# Fitting an antibody to a DUF2141 protein

The surface this antibody covers is a patch of strands, flanking loops and a short helical segment, where arginines lie among hydrophobic side chains. It belongs to a DUF2141 domain-containing protein from Asticcacaulis. All structures and binding effects described here are computed predictions, not laboratory measurements.

Target sequence: MLSLAAAALMFAAQPGTVTVQFTSLTPDKGTVMVQLCEAAEFSTFTCRRRQGIAVKGNTVTATFDNIPAGRYAVTAFQDENNDGRLARNLMGVPTEPWAFSGKPEFLMGPPSFDSVAIDVPATGKSLSLKMQK

Starting antibody variable domains: VH: EVQLQQSGAELVKPGASVKLSCTASGFTITNYNMHWVKQRPEQGLEWIGRIFPLNGNTKYDPKFQGKATITADTSSNSAYLQLSSLTSEDTAVYYCSRQPSFSYFDYWGQGTLVTVSA VL: DIQMTQSPSSLSASLGGKVTITCKASQDIRNDLAWYQHKPGKGPRLLIHYAKYLNPGIPSRFSGSGSGRDYSFSISNLEPEDIATYYCLQLVNGDTFGGGTKLEIK

Computed backbone of the complex, before any changes:
């Protein structure tokens, strides 16, 4: 009873907060590594706001507090072997589940910030991203 | 402001051990790979190994297996490098650095000089 | 592990000039390569990541290029603060620095 009500409340937007639910994870394996990026950070692949969340089940929720209103990109991958790095095949294509806000394609190089950006109001933002393979 | 503050210079005898520290400010180390890099006098940079503090996963260059032990303490926001059975070949400057998951070693400490002298 | 062969090991150039440093990987590293500047008494400074993208705050006179196994790093309009040792780094398999290039300005 308490867990269902708590789960519903955890997905509601809250002021200064960005909440991202990741779905379609490899169940019970590794860690979701997630970044919340400002425009200036995105092109460097180095974003100061980041989290790692151990995977239990096939869904993970990340919460970023104290987020000013503005434009941000969400980037993530499931680090299945817990080495903190995105695994890639010999062609350079990610072999672990990944997500961006928006519609990225690695064959075309890194996506633009504008193509993946979300608007975060002062009242907060909640979104759900389905991991890709 | 992101900073990595390393412990001070060490003068140690052959056969001893030393433990170097690297304390982070402006970020928490939990979700960053923390790396250690060696530079002998007049030599290039050599990667020693890394730790991912969230889960304690480590990896070392084979050259440093048995020589180096990397640990992290998230409560003190610090990474450590322990060097054992010191010889003159261990005289070097040791750097720590952090690595974001989609990037490279973006911030480095100032380096710690270890001098091994009889 | 992937070996990185960096050339030249040292070079000397005039102010305002241009230099080019190369790194060759023992196998295809798919642009997964960074360039660093290192001055004595300081930690290395990340200049270029993913072979060609400038790190924030790095002047545009620094540049990188290449693909596959062969990568180049150039500094144009050389200034006195460019006196340093430069390194490439790959993370595809192992973490391997190039041997370094010591730059002097005469």
């Amino acid at each position: 009873m308490l867990s269902l009500a708590a789960a519903a409340l955890m997905f509601a937007a809250q002021p200064g907060t960005v909440t991202v639910q990741f779905t379609s994870l490899t169940p019970d394996k590794g860690t979701v590594m997630v970044q919340l990026c400002e425009a200036a950070e995105f092109s460097t692949f180095t974003c100061r706001r980041r989290q790692g969340i151990a995977v239990k089940g096939n869904t993970v929720t990340a919460t970023f507090d104290n987020i000013p209103a503005g434009r941000y990109a969400v980037t993530a991958f499931q680090d299945e072997n817990n080495d903190g790095r995105l695994a890639r095949n010999l062609m350079g294509v990610p072999t672990e589940p990944w997500a961006f806000s928006g519609k990225p394609e690695f064959l075309m190089g890194p996506p633009s910030f504008d193509s993946v950006a979300i608007d975060v109001p002062a009242t907060g933002k909640s979104l759900s991203l389905k991991m890709q393979k | 402001e992101v900073q990595l503050q390393q412990s001070g210079a060490e003068l140690v005898k052959p056969g001893a051990s030393v433990k170097l520290s690297c304390t982070a400010s402006g970020f928490t180390i939990t979700n960053y790979n923390m790396h250690w890099v060696k530079q002998r006098p007049e030599q290039g940079l050599e990667w020693i190994g890394r730790i991912f503090p969230l889960n304690g996963n480590t990896k070392y260059d084979p050259k440093f297996q048995g020589k180096a032990t990397i640990t992290a303490d998230t409560s003190s926001n610090s990474a450590y490098l322990q060097l054992s059975s010191l010889t003159s070949e261990d005289t070097a400057v040791y750097y720590c650095s952090r690595q974001p998951s989609f990037s490279y070693f973006d911030y480095w400490g100032q380096g710690t000089l270890v001098t091994v002298s009889a | 592990d992937i070996q990185m062969t960096q050339s030249p090991s040292s070079l000397s150039a005039s102010l305002g000039g241009k230099v080019t440093i190369t790194c060759k990987a023992s196998q295809d590293i798919r642009n997964d390569l960074a360039w660093y500047q290192h001055k004595p008494g300081k930690g290395p400074r990340l200049l270029i990541h993913y072979a060609k993208y400038l790190n924030p705050g790095i002047p545009s006179r620094f540049s990188g290029s290449g693909s596959g196994r062969d990568y180049s790093f150039s500094i144009s309009n050389l200034e006195p603060e460019d006196i340093a040792t430069y390194y490439c780094l790959q993370l595809v398999n192992g973490d391997t620095f190039g041997g370094g290039t010591k730059l002097e300005i005469k």

Antibody residues carry H: for the heavy chain or L: for the light chain, and unprefixed residues belong to the target. Numbering is sequential along each chain. The starting antibody is the first running best.

## Design 1: H:Q99D

Problem: What happens when a glutamine in CDR-H3 becomes a shorter, negatively charged aspartate?

Solution: The modelled interface improves greatly, and this design becomes the running best. H:Gln99 only grazes Arg85, whereas H:Asp99 forms a salt bridge with it. Nearby, H:Ser101 and the H:Pro100 backbone gain hydrogen bonds to Arg50, and H:Ser103 to Arg88, although H:Asn55 and H:Phe102 lose some packing. Pairing the charges probably helps settle the whole loop.

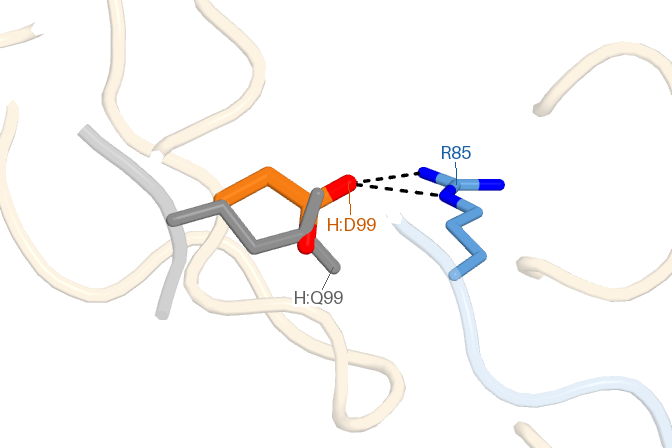
H:Q99D beside Arg85, with the old side chain in gray, the new in orange and the target in blue. Only one of the repeated predictions is pictured each time, with dashes for its possible hydrogen bonds; the description keeps to bonds found in a majority of the models.

## Design 2: L:V92Y

Problem: How does a large aromatic tyrosine fare in place of valine in CDR-L3?

Solution: The modelled interface deteriorates, so valine stays. Neither residue holds a stable contact with the target. H:Phe102 gains packing against Leu86, but hydrogen bonds from H:Ser103 to Arg88 and from L:Arg30 to the Asn89 backbone disappear, suggesting an indirect cost.

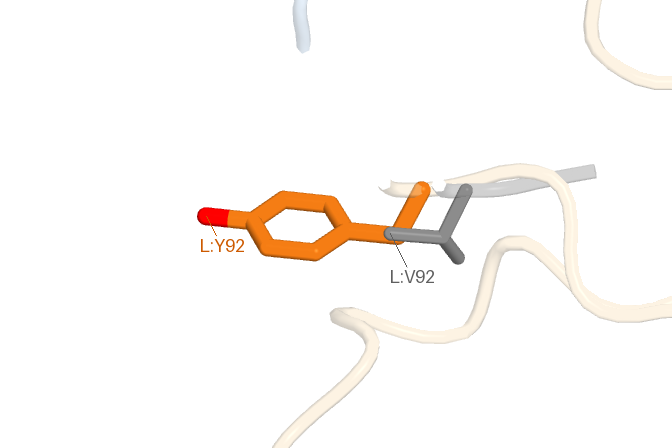
L:V92Y, with no target residue near enough to draw.

## Design 3: H:P100E

Problem: What follows from exchanging the CDR-H3 proline for glutamate?

Solution: The modelled interface deteriorates sharply, and proline is kept. H:Pro100 rests against Thr46 while its backbone hydrogen-bonds to Arg50. The variant cannot be placed reliably on the target, so its contacts are unknown. Proline's rigid ring may maintain a loop shape that glutamate cannot.

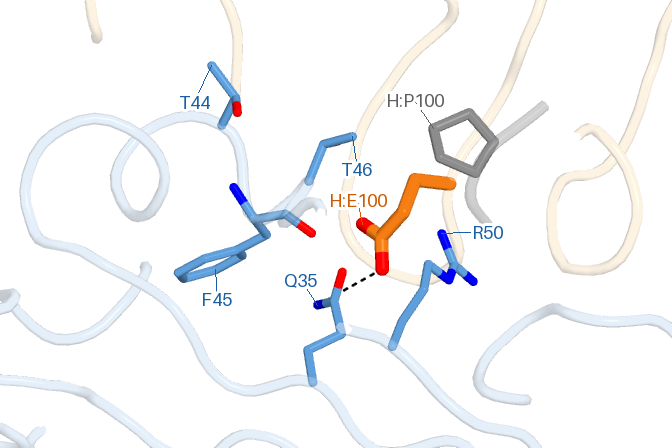
H:P100E with Gln35, Thr44, Phe45, Thr46 and Arg50.

## Design 4: H:Y32F + H:N33S + H:D99Q

Problem: Suppose CDR-H1 takes phenylalanine and serine while H:Asp99 reverts to glutamine. What results?

Solution: A large deterioration of the modelled interface leaves the running best in place. There, H:Tyr32 lies against Arg50, H:Asn33 hydrogen-bonds to the Asp83 backbone, and H:Asp99 pairs with Arg85. The variant has no trustworthy predicted arrangement. Undoing Design 1 plausibly contributes, but the effects of the CDR-H1 substitutions cannot be separated.

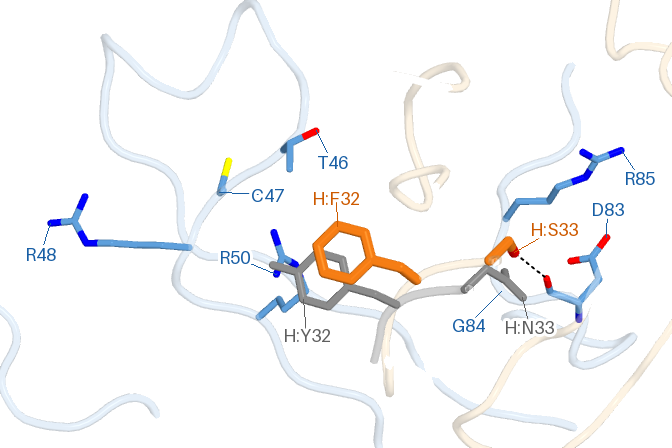
H:Y32F + H:N33S amid target residues including Arg50, Asp83, Gly84 and Arg85.

## Design 5: H:F52S

Problem: What does a small, polar serine do in place of phenylalanine in CDR-H2?

Solution: It makes the modelled interface deteriorate greatly and is dropped. The H:Phe52 ring covers Met33, Asp83 and Gly84, while serine merely brushes Asn82, Asp83 and Gly84. H:Arg50 also loses its salt bridge to Asp83 and its packing against Arg85. New contacts from H:Asn31, H:Asn33 and H:Leu54 apparently cannot replace the broad ring.

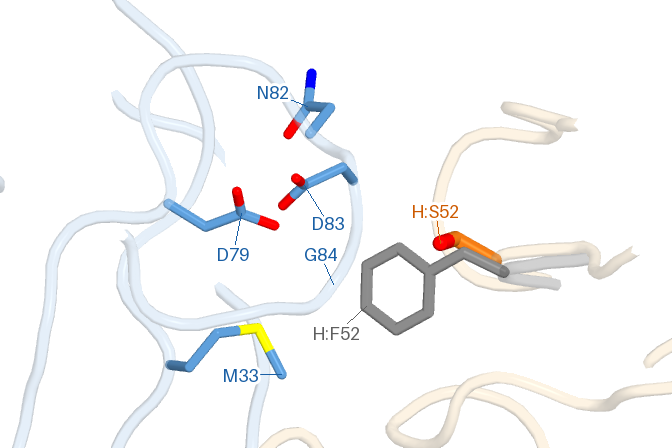
H:F52S with Met33, Asp79, Asn82, Asp83 and Gly84.

## Design 6: H:N31L + L:N55H + L:V92Y

Problem: How do leucine in CDR-H1, histidine in CDR-L2 and tyrosine in CDR-L3 fare together?

Solution: The modelled interface improves, and all three are carried forward. H:Leu31 gives up asparagine's hydrogen bond to the Gly52 backbone but keeps its own backbone bond to Arg50, and its packing extends from Gln51 to Met33, Arg50 and Gly52. L:His55 skims Thr44 as asparagine does, and L:Tyr92 just reaches Leu90. Elsewhere, the salt bridge from H:Arg50 to Asp83 is lost. Leucine's wider packing is a plausible cause of the gain, though no design isolates it.

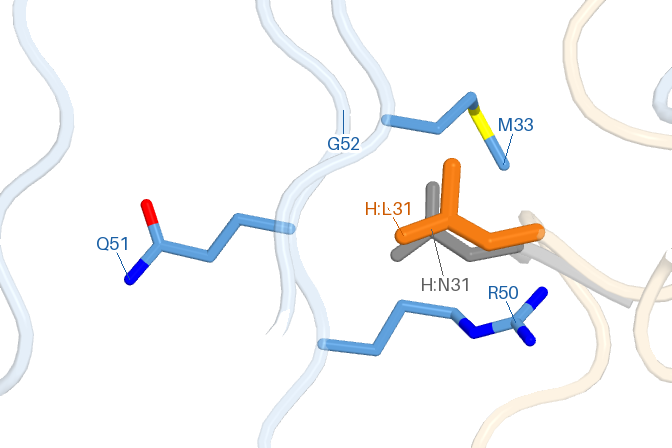
H:N31L with Met33, Arg50, Gln51 and Gly52.

## Design 7: L:H49N

Problem: What is the effect of turning a framework histidine into asparagine?

Solution: The modelled interface deteriorates, so histidine remains. L:His49 leans on Thr44 in the helical segment, whereas asparagine finds no lasting contact. The smaller side chain probably falls short of the target.

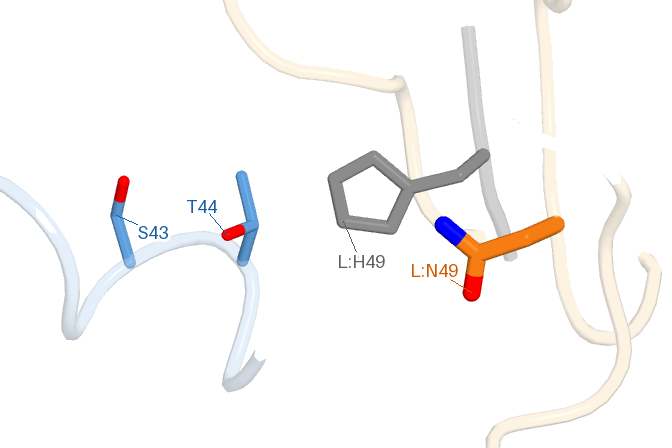
L:H49N beside Ser43 and Thr44.

## Design 8: H:F105D

Problem: How does the design respond to another aspartate in CDR-H3, this time replacing phenylalanine?

Solution: The modelled interface deteriorates, and the substitution is discarded. H:Phe105 has only marginal contact with Arg85, and aspartate forms no salt bridge there. Neighbouring H:Tyr104 loses its hydrogen bonds to Thr46 and the Thr44 backbone, so the phenylalanine may serve mainly to support the loop.

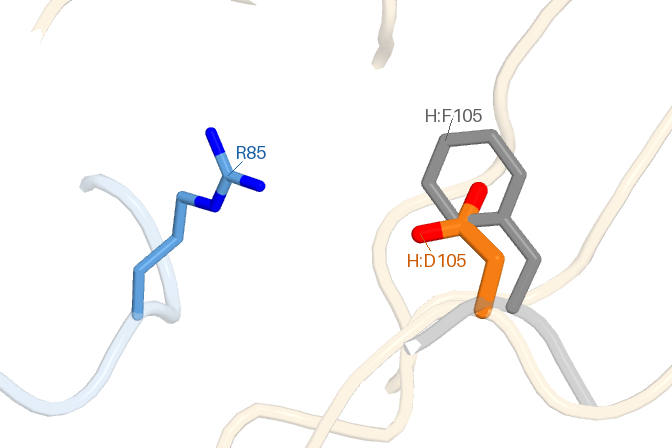
H:F105D beside Arg85.

## Design 9: H:L31K

Problem: What if the CDR-H1 leucine becomes a long, positively charged lysine?

Solution: The modelled interface deteriorates severely, and leucine stays. Lysine preserves the backbone hydrogen bond to Arg50 and the packing against Arg50 and Gln51, but loses Met33 and Gly52. A hydrogen bond appears between H:His35 and Arg85. Reduced packing and a positive charge near Arg50 probably outweigh it.

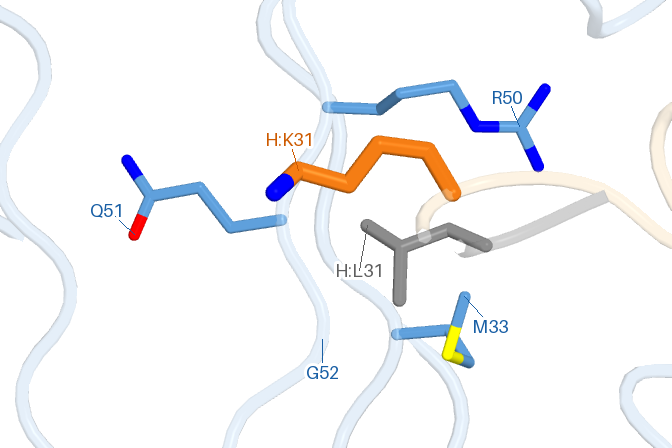
H:L31K with Met33, Arg50, Gln51 and Gly52.

## Design 10: H:S103K

Problem: How does lysine fare in CDR-H3, in place of a serine?

Solution: The modelled interface is about as good as before, and the running best keeps serine. The hydrogen bond from H:Ser103 to Arg88 gives way to a positive charge near Arg85, while L:Tyr53 gains packing against Pro110. These changes may offset each other, though the contacts do not clearly explain the tolerance.

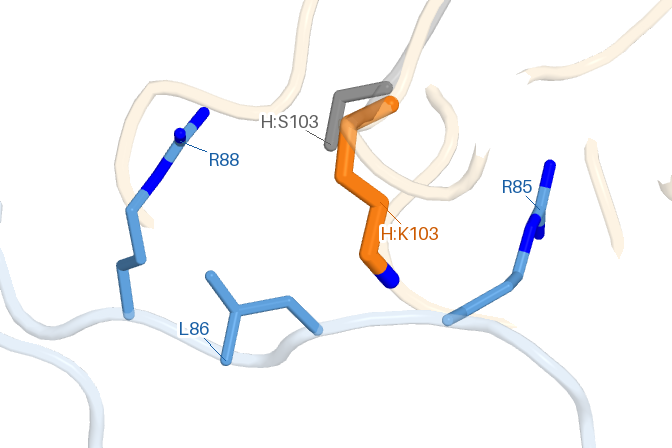
H:S103K with Arg85, Leu86 and Arg88.

## Design 11: H:L54N + H:P100I + L:D95G

Problem: What comes of combining asparagine in CDR-H2, isoleucine in CDR-H3 and glycine in CDR-L3?

Solution: The modelled interface deteriorates greatly, and none is retained. In the running best, H:Leu54 meets Thr31, H:Pro100 meets Thr46, and L:Asp95 forms a salt bridge with Arg85. The variant's placement is too uncertain to read. Lost packing, loop rigidity or charge pairing could each be responsible.

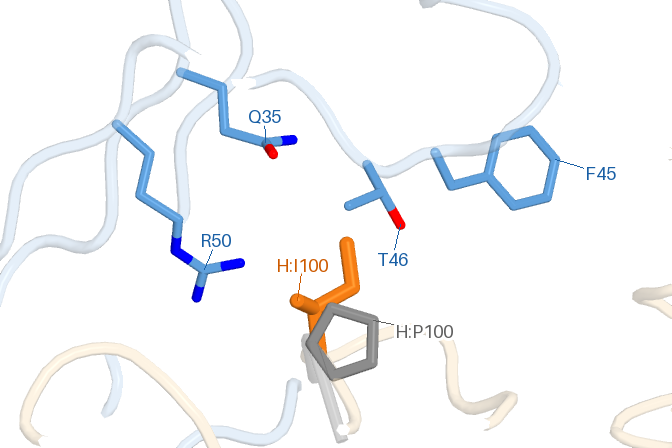
H:P100I with Gln35, Phe45, Thr46 and Arg50.

## Design 12: H:D99G + H:F105K + L:Y53E

Problem: What happens with glycine and lysine in CDR-H3 plus glutamate in CDR-L2?

Solution: Together they bring a steep deterioration of the modelled interface and are set aside. None of the new residues engages the target consistently. The H:Asp99 salt bridge to Arg85 vanishes, as do hydrogen bonds from H:Pro100 to Arg50, H:Ser101 to Leu86 and H:Tyr104 to Thr46. This suggests a loosened CDR-H3, without singling out one substitution.

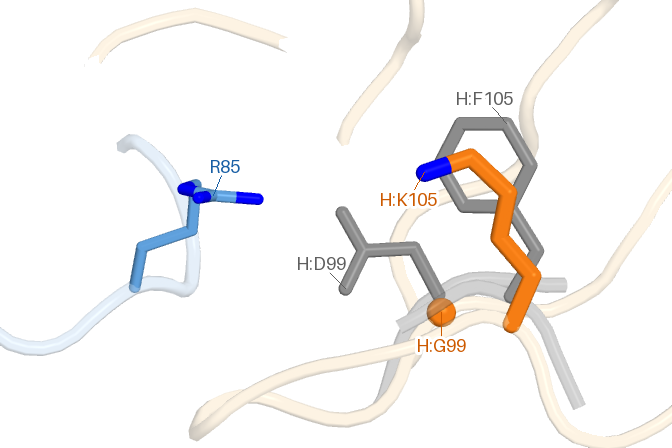
H:D99G + H:F105K beside Arg85.

## Design 13: H:D99Y

Problem: How does an aromatic tyrosine compare with the aspartate at this CDR-H3 position?

Solution: The modelled interface deteriorates sharply, so aspartate remains. Tyrosine lies against Arg85 but cannot form a salt bridge. H:Ser101 loses its hydrogen bond to the Gly84 backbone, H:Phe102 its packing against Phe77, and H:Tyr104 its bond to Thr46. Since designs with glutamine, glycine or tyrosine here all fare far worse, the negative charge appears to matter.

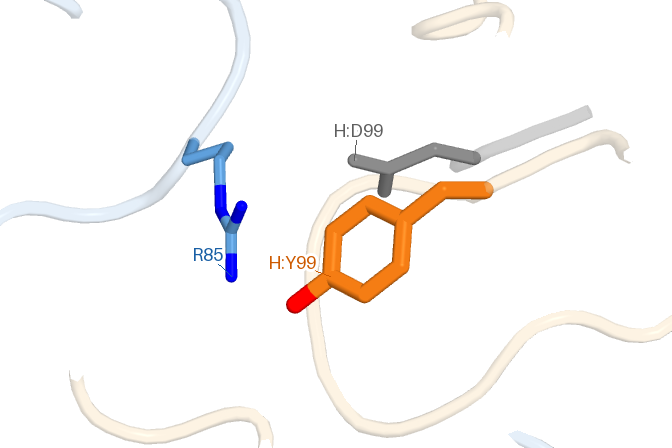
H:D99Y beside Arg85.

## Design 14: H:Y32L

Problem: What changes when the CDR-H1 tyrosine gives way to a branched leucine?

Solution: The modelled interface deteriorates by a wide margin, and tyrosine is kept. Both residues contact Arg50, but with leucine the H:Pro100 backbone loses its bond to that arginine and H:Phe102 parts from Phe77. The flat tyrosine may position Arg50 for CDR-H3. Phenylalanine appears only in a combination, so the hydroxyl's role is unresolved.

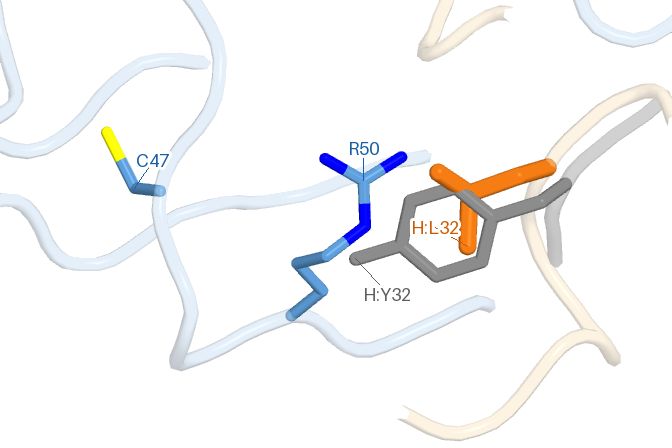
H:Y32L beside Cys47 and Arg50.

## Design 15: H:L31Q + H:N33Y + L:H49T

Problem: How do glutamine and tyrosine in CDR-H1 fare alongside a framework threonine?

Solution: The modelled interface deteriorates greatly, and the running best stands. The substitutions replace residues that cover the Met33 patch, hydrogen-bond to the Asp83 backbone and rest on Thr44, respectively. No dependable model of the new complex emerges, so contacts cannot show which change matters most.

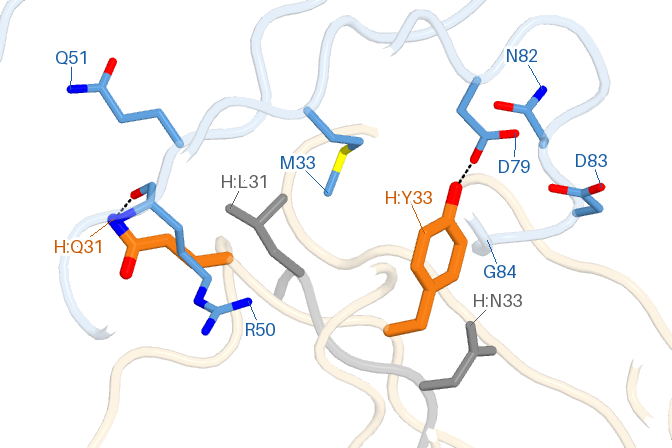
H:L31Q + H:N33Y amid target residues including Met33, Arg50, Gln51 and Asp83.

## Design 16: L:R30G

Problem: What results when a CDR-L1 arginine becomes glycine, which has no side chain?

Solution: The modelled interface improves, making this the running best. L:Arg30 lies against Leu90, which glycine hardly reaches, but L:Asp28 and L:Tyr92 now pack against that leucine. Removing the arginine may give them room, or reduce positive charge near an arginine-rich surface.

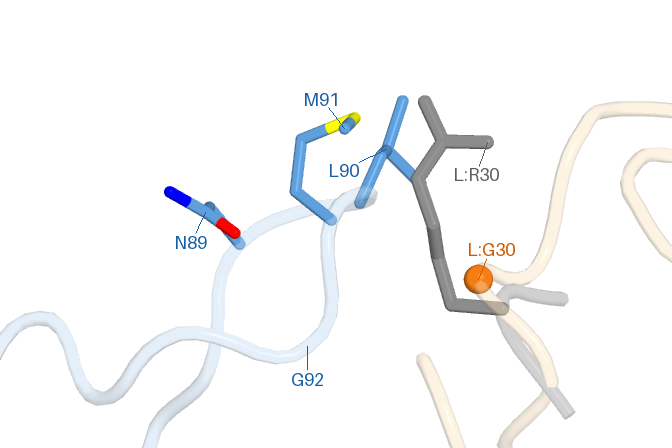
L:R30G with Asn89, Leu90, Met91 and Gly92.

## The final design

The overall best is Design 16, carrying H:N31L + H:Q99D + L:R30G + L:N55H + L:V92Y. Its modelled interface is greatly improved over the start and is predicted with confidence.

Final sequences: VH: EVQLQQSGAELVKPGASVKLSCTASGFTITLYNMHWVKQRPEQGLEWIGRIFPLNGNTKYDPKFQGKATITADTSSNSAYLQLSSLTSEDTAVYYCSRDPSFSYFDYWGQGTLVTVSA VL: DIQMTQSPSSLSASLGGKVTITCKASQDIGNDLAWYQHKPGKGPRLLIHYAKYLHPGIPSRFSGSGSGRDYSFSISNLEPEDIATYYCLQLYNGDTFGGGTKLEIK

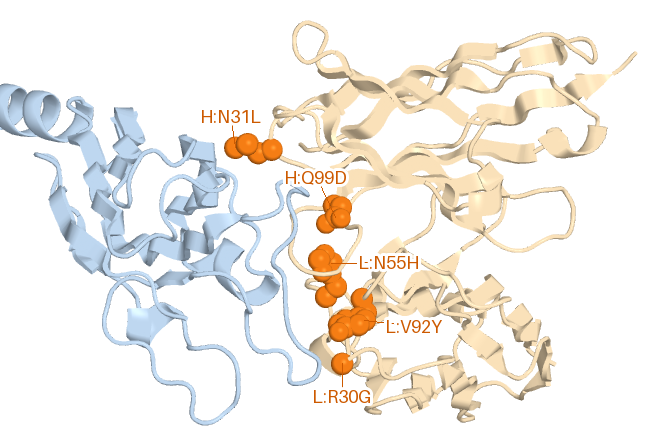
The final complex, with the target in pale blue, the antibody in pale orange and side chains that differ from the start as orange spheres.

## What this target wants from a binder

The predictions favor well-placed negative charge at Arg85, supplied by H:Asp99 alongside L:Asp95, although the latter is never varied alone. They also favor an intact CDR-H3, with rigid H:Pro100 against Thr46, aromatic H:Phe102 among Phe45, Phe77 and Leu86, and hydrogen bonds from H:Ser101 and H:Tyr104.

Around Met33 and Arg50, the preferred side chains are hydrophobic H:Leu31 and aromatic H:Tyr32 and H:Phe52. In the light chain, the predictions favor L:His49 near Thr44 and tiny L:Gly30 near Leu90.

The changes to avoid, by these predictions, are neutralizing H:Asp99, putting lysine in place of H:Leu31, shrinking H:Tyr32 or H:Phe52, and replacing H:Pro100 or H:Phe105 with an acid simply because a target arginine lies nearby.